Nanobody variants against psyllid FAM136A-like protein

Target, protein FAM136A-like isoform X1 from Psyllidae: MGEAANQKINNAVMKIMVDIDKQFLRKMQADMHRCSVKCCENKDATMEGVQECLEVCSAPFMRAQKYLQMEFEQYQTRLQRCVLDCNDEIKDKMGVNPKQSDMDAYTRQFESCAEKCVDKHIALLPTLFQKIKKYLSDNSSY

Starting nanobody, numbered sequentially along its chain: QVQLVESGGGLVQVGGSLRLSCVVSGSSFSFGTIGWYRQAPGKRREMVADIFLLGFTNYAGSVKGRFTISRDNAKKTSYLQMNNVKPEDTGVYYCRLDGLYDYWGQGTQVTVSS

A model of the two together, with the target as the first chain:
């Protein structure tokens, strides 16, 4: 039961990551490498000047990667808080010493609540994707 | 009942590699945080790595870049790939499932020898 929900949200997130790569990251990485080649071809630059040039070339791609890492970490944190709220709700029902005969029922209630968390967070993905696309479009240039 | 069984521990040479496995039986695996912890003799149990539902990971600074945690939801299994091991990695490695209930395995000994 929980395996299907886990697979569903992981597949949905992976699809978005693949789309971001194809639409933005791959081009940004290619641009970084083209920029870097020009840095290395500058025969008048000092060794330190080449390193500074390379750092400038890499900045847009590195900012994009850091932004994506932050957004998906925040997304996972929101999902985890939702699941923790499920924990708290079920623990309040259980009390201190729950009957062994009720443990399976509590586990099912928890899993049902956690599956709703998954569905809710899948529903947020289109909004997250639009936010990411706007950021990357606005910040894909030097 | 949920049970966690670690395996794959043993003796490994400095710089070597070892893969630990944690098999979870029971229902709560899918929504819990799976973690690996270790305890050296005379020291407190410390977090090594954990991984949640979407596969984003956290690592202790001392193992970052050398250890890799993963989870296989279909097999209800977590793996800890330990590469380039050091003497300070010696200890008992415990698997933890932090979900509705907090479950720990019995541990598996890892000993790094020169």
């Amino acid at each position: 039961m929980g395996e299907a929900a886990n697979q569903k949200i992981n597949n949905a997130v992976m699809k978005i990551m693949v789309d971001i790569d194809k639409q933005f990251l791959r081009k940004m990485q290619a641009d970084m490498h083209r920029c870097s080649v020009k840095c290395c071809e500058n025969k008048d630059a000092t060794m330190e000047g080449v390193q500074e040039c390379l750092e400038v070339c890499s900045a847009p791609f590195m900012r994009a990667q850091k932004y994506l890492q932050m957004e998906f970490e925040q997304y996972q944190t929101r999902l985890q808080r939702c699941v923790l709220d499920c924990n708290d709700e079920i623990k309040d029902k259980m009390g201190v010493n729950p009957k062994q005969s009720d443990m399976d029922a509590y586990t099912r209630q928890f899993e049902s609540c956690a599956e709703k968390c998954v569905d809710k967070h899948i529903a947020l993905l289109p909004t997250l994707f639009q936010k990411i696309k706007k950021y990357l479009s606005d910040n894909s240039s030097y | 009942q949920v049970q966690l069984v670690e395996s794959g521990g043993g003796l490994v040479q400095v710089g070597g590699s070892l893969r630990l496995s944690c098999v979870v039986s029971g229902s709560s695996f899918s929504f819990g945080t799976i973690g690996w912890y270790r305890q050296a003799p005379g020291k407190r149990r410390e977090m090594v790595a954990d991984i949640f539902l979407l596969g984003f990971t956290n690592y202790a600074g001392s193992v970052k870049g050398r250890f890799t945690i993963s989870r296989d939801n279909a097999k209800k299994t977590s793996y800890l790939q330990m590469n380039n091991v050091k003497p300070e990695d010696t200890g008992v490695y415990y698997c933890r499932l932090d979900g509705l209930y907090d479950y720990w395995g019995q541990g598996t000994q890892v000993t790094v020898s020169s």

Every structure and binding effect described here is predicted by computation, and none has been measured.

1. The mutant L53S/F56S/L100A scores far below the starting design, which remains the running best. In the starting CDR2, Leu53 rests on target Asn6 and Leu79, and Phe56 on target Phe72 and Gln76. In CDR3, Leu100 lies among target Ile90, Met94, Tyr106 and Phe110. The mutant cannot be placed reliably. Shortening these side chains probably sacrifices buried nonpolar surface, though each edit's share is unknown.

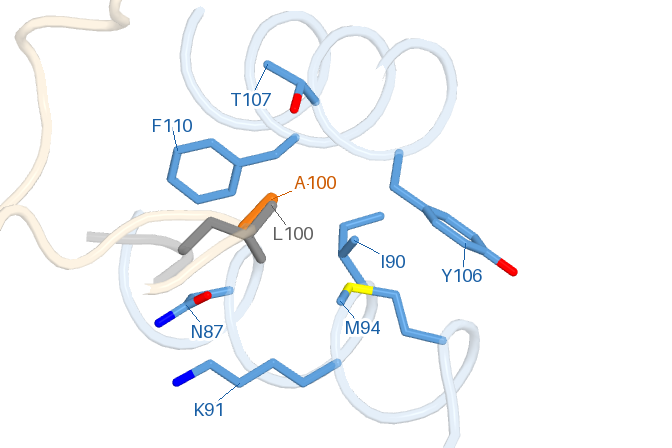
L100A near target Ile90, Met94, Tyr106 and Phe110, with the old side chain gray, the new one orange and target residues blue. Only one of the repeated predictions is pictured each time, with dashes for its possible hydrogen bonds; the text follows the consensus of the predictions, so the two can differ.

2. With F31G, G99Y and Y101G, computed binding goes down, and the starting design stays. The edits remove the CDR1 ring that meets target Phe110, Ala114 and their neighbors, and the CDR3 ring against target Met94 and Met103. No dependable pose emerges, but the ring added at binder position 99 apparently does not make up for them.

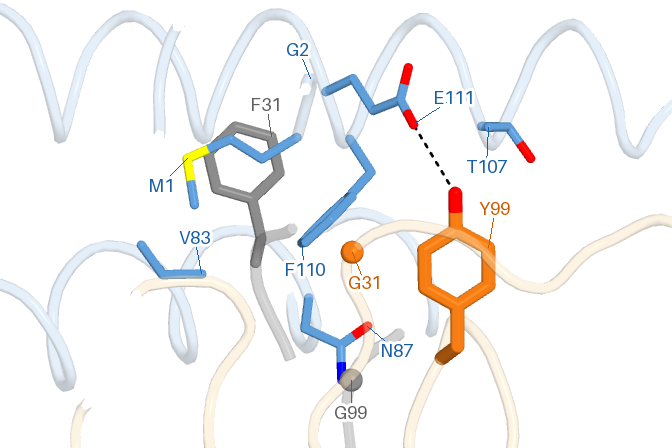
F31G and G99Y with target Gly2, Val83, Asn87, Phe110 and Glu111.

3. S28R, L54Y and L100F give a mutant that is greatly inferior by the score and is dropped. Binder Ser28 only grazes the target, whereas Leu54 nestles among target Ile9, Val13, Tyr75 and Leu79. Rigid aromatic rings may fit poorly where the leucines sit, but the mutant's placement is too uncertain to confirm this.

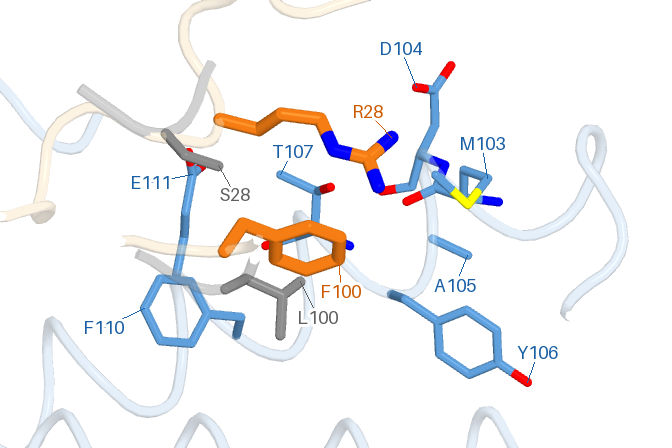
L100F and S28R, overlaid on the earlier design's pose, with target Tyr106, Thr107, Phe110 and Glu111.

4. The pair F56K and G99R is predicted to boost binding and enters the running best. Binder Gly99 offers only a backbone hydrogen bond to target Asn87, while arginine reaches target Phe110 and forms a salt bridge with Glu111. Binder Lys56 gives up target Phe72 but retains packing and a backbone hydrogen bond at Gln76. The new charge pair is a plausible benefit, although neither edit is tested alone.

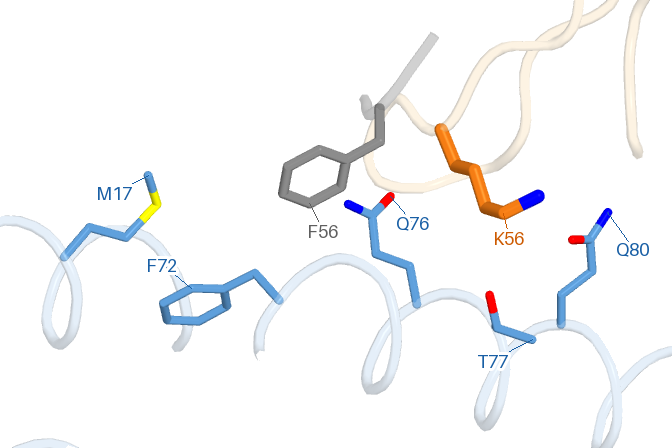
F56K beside target Phe72, Gln76 and Thr77.

5. Adding G32A, T33I and F52L makes computed binding go up, and all three are kept. Binder Ile33 settles against target Gln80, which threonine hardly reaches in the preceding design. Binder Leu52 stays on Gln80 but leaves target Leu79, and binder Ala32, like the glycine, makes no lasting contact. The backbone of binder Leu53 gains a hydrogen bond to Gln80, suggesting that the aliphatic side chains let the loops fit better around this glutamine.

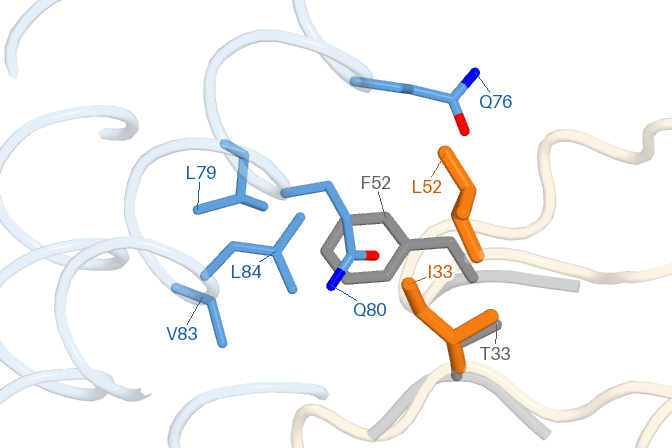
F52L and T33I around target Leu79, Gln80 and Leu84.

6. The mutant S30H/L52Q/L100Q scores below the running best and is set aside. Binder His30 spreads over target Gly2, Glu3 and Asn6, and binder Gln52 still meets target Gln80. Binder Gln100, however, keeps target Ile90 and Met94 while losing Asn87, Tyr106 and Phe110. A polar amide in this largely hydrophobic patch is the likeliest cost.

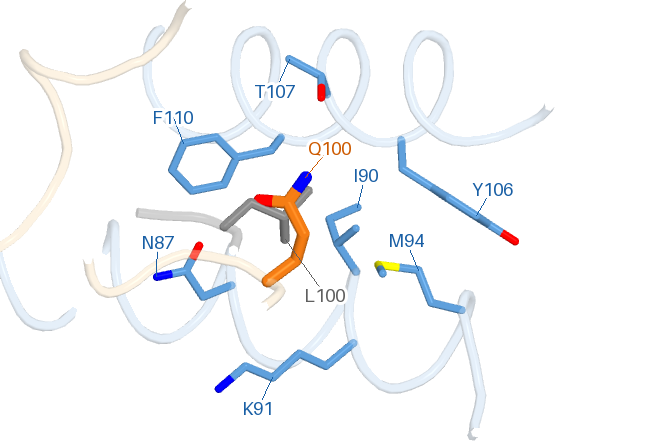
L100Q among target Ile90, Met94, Tyr106 and Phe110.

7. K56F and R99G, which restore two starting residues, are predicted to diminish binding, so Lys56 and Arg99 stay. Phenylalanine recovers target Phe72 but lacks the backbone hydrogen bond to Gln76. Glycine forfeits the contact with target Phe110 and the salt bridge to Glu111. This agrees with mutant 4, again without separating the two positions.

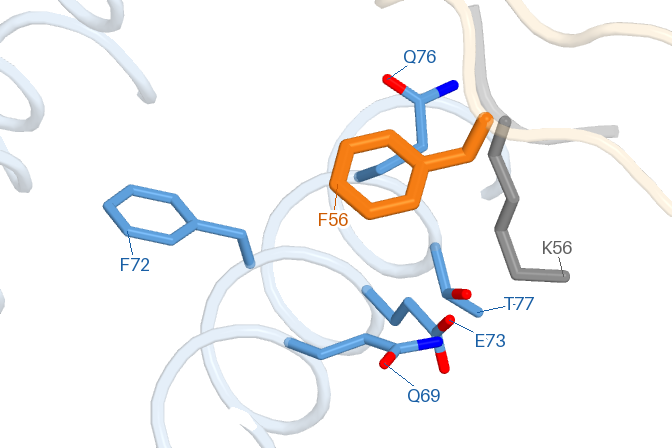
K56F beside target Phe72, Glu73 and Gln76.

8. Combining G55A with Y101F is inferior by the score, and neither edit is retained. Binder position 55 merely brushes target Gln76 either way. Binder Phe101 preserves the packing against target Met94 and Met103 but has no hydroxyl to hydrogen-bond to the Met103 backbone. That loss may explain the result, though alanine could also restrict a CDR2 turn that suits glycine.

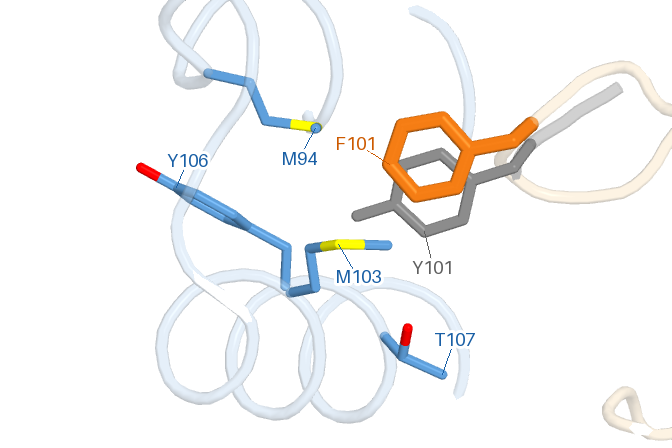
Y101F next to target Met94 and Met103.

9. The mutant S30Y/T57A/R99I scores above the running best and replaces it. Where binder Ser30 touches target Gly2 and bonds to the Glu3 backbone, tyrosine covers Gly2, Glu3 and Asn6, and its backbone bonds to Asn6. Binder position 57 stays clear of the target. Binder Ile99 keeps target Phe110 without the salt bridge, so that charge pair is dispensable here. New hydrogen bonds from binder Phe31, Asn73 and Asp98 may contribute alongside the tyrosine's broader surface.

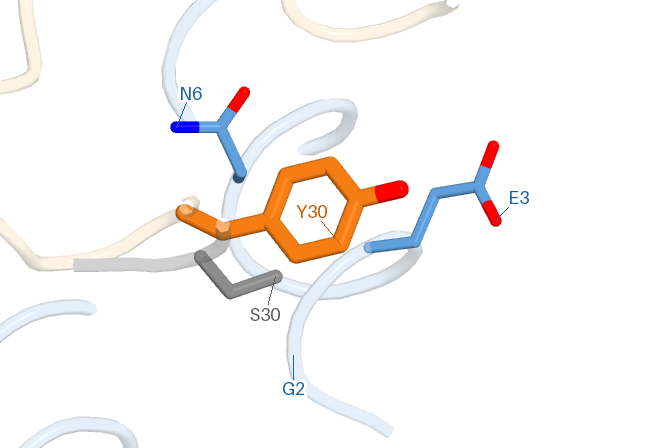
S30Y with target Gly2, Glu3 and Asn6.

10. On introducing Y30G, D98H and L100Q, computed binding goes down, and the running best stands. Binder Gly30 makes only backbone hydrogen bonds. Binder His98 loses the aspartate's salt bridge to target Lys91 and its backbone bond to Asn87. Binder Gln100 bonds to target Thr107 and touches Phe110 but withdraws from Ile90, Met94 and Tyr106. Any of these losses could matter.

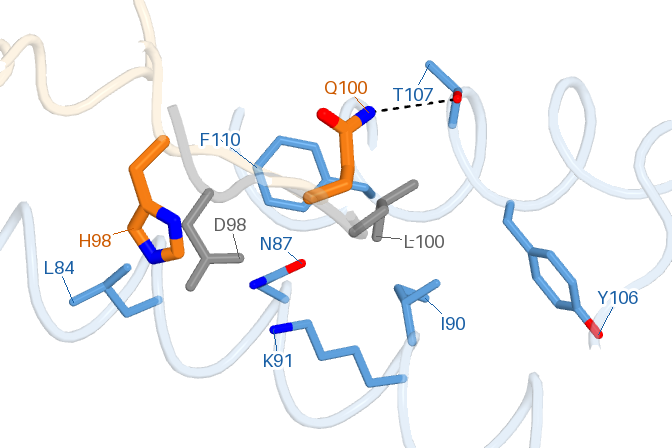
L100Q and D98H with target Asn87, Lys91, Thr107 and Phe110.

11. Together, L53I, K56F and I99Y score far below the running best and are discarded. Binder Ile53 trades target Leu79 for Val83, binder Phe56 matches the lysine's contacts, and binder Tyr99 adds hydrogen bonds to target Asn87 and Glu111. Backbone bonds from binder Phe31 and Asp98 disappear, as does the positive charge beside target Glu73, but the contacts do not readily explain so large a fall.

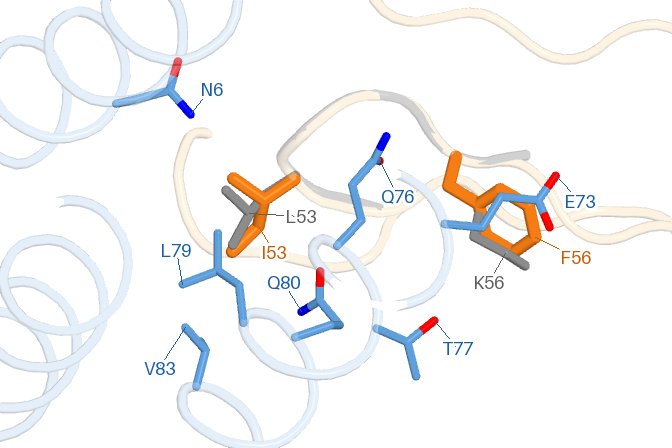
L53I and K56F with target Glu73, Gln76, Leu79, Gln80 and Val83.

12. The single edit F31W is superior by the score and joins the running best. Tryptophan retains the phenylalanine's contacts with target Gly2, Ala5, Phe110 and Ala114, along with the backbone bond to Gln80. It leaves target Glu111 and extends to Val83, Glu115 and Val118. The larger indole appears to fill this mostly nonpolar space between helices more completely.

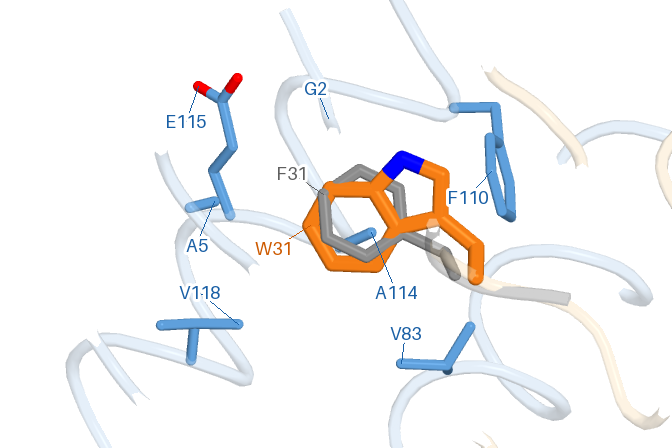
F31W among target Ala5, Val83, Phe110, Ala114 and Val118.

13. W31G is predicted to diminish binding sharply, so tryptophan stays. The backbone hydrogen bond to target Gln80 survives, but all packing at this position vanishes. Binder Tyr30 shifts toward target Ala5 and Ala114, losing its hold on Glu3 and its bond to Asn6. With mutant 12, this isolated edit points to side-chain bulk as the main contribution of position 31.

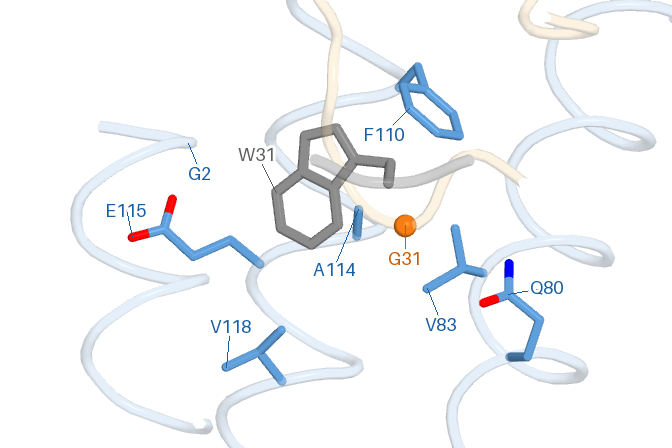
W31G with target Gln80, Val83, Phe110 and Ala114.

14. With L100T alone, the mutant scores below the running best, and leucine is retained. Threonine keeps the backbone bond to target Asn87 and the contact with Phe110, but falls short of Ile90, Met94 and Thr107. Nearby, binder Asp98 loses its links to target Asn87 and Lys91. Leucine's longer nonpolar side chain probably both covers the patch and steadies CDR3.

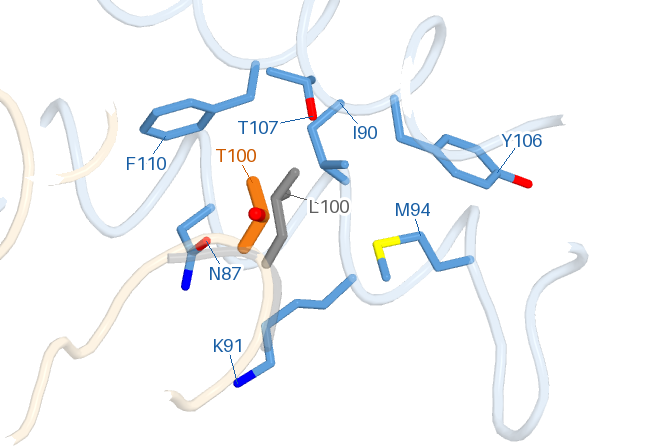
L100T with target Asn87, Ile90, Met94 and Phe110.

15. For L54I/G55I/L100D, computed binding goes down steeply, and the edits are rejected. In the running best, binder Leu54 contacts target Ile9, Tyr75, Gln76 and Leu79, and the backbone of binder Gly55 bonds to Gln76. The mutant has no trustworthy pose. Burying a carboxylate in place of Leu100 should be costly, and adjacent β-branched residues may distort CDR2, but both explanations are conjecture.

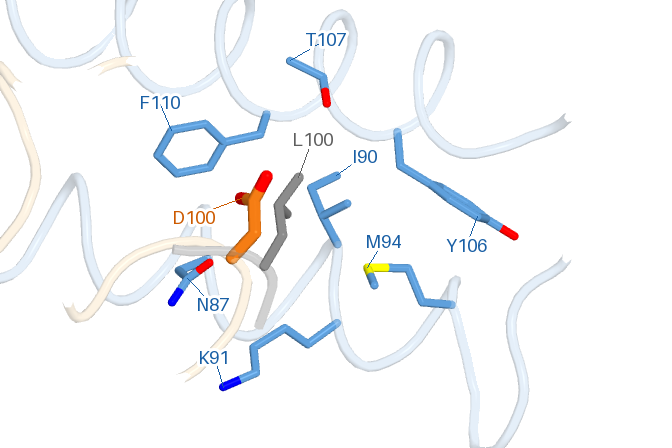
L100D, overlaid on the earlier design's pose, with target Ile90, Met94, Thr107 and Phe110.

The overall best is mutant 12, which carries S30Y, F31W, G32A, T33I, F52L, F56K, T57A and G99I relative to the start. It scores far above the starting design, and its interface is modelled with confidence.

Its sequence is: QVQLVESGGGLVQVGGSLRLSCVVSGSSFYWAIIGWYRQAPGKRREMVADILLLGKANYAGSVKGRFTISRDNAKKTSYLQMNNVKPEDTGVYYCRLDILYDYWGQGTQVTVSS

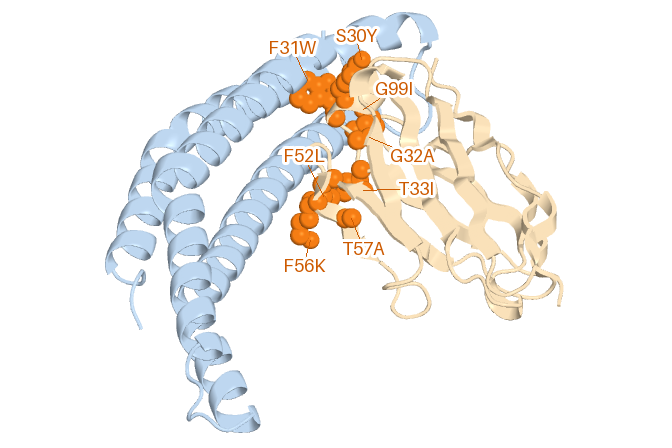
The whole final complex, with the target pale blue, the binder pale orange and side chains that differ from the start as orange spheres.

The predictions favor a binder that lays nonpolar side chains against this target's helices while its backbone hydrogen-bonds to target Asn6, Gln76, Gln80 and Asn87. The firmest preferences come from single edits. Binder position 31 favors a large aromatic residue, with tryptophan the best of those tried, between target Val83, Phe110 and Val118. Binder position 100 favors leucine, which reaches target Ile90 and Met94 where threonine does not.

The other preferences rest on combined edits and are less certain. In CDR1, they are Tyr30 over the target's N-terminus and Ile33 against target Gln80. In CDR2, they are leucines at 52 to 54, Gly55, and Lys56 beside target Glu73. In CDR3, they are Asp98 paired with target Lys91, a side chain at 99 that reaches target Phe110, such as isoleucine or arginine, and Tyr101 with its hydroxyl.

The predictions argue against stripping the side chain from binder position 31 or placing a small, polar or charged residue at 100. They also give no general reward for bulk, since the mutants combining Tyr54 with Phe100, or Phe56 with Tyr99, score far lower, although both carry a further edit.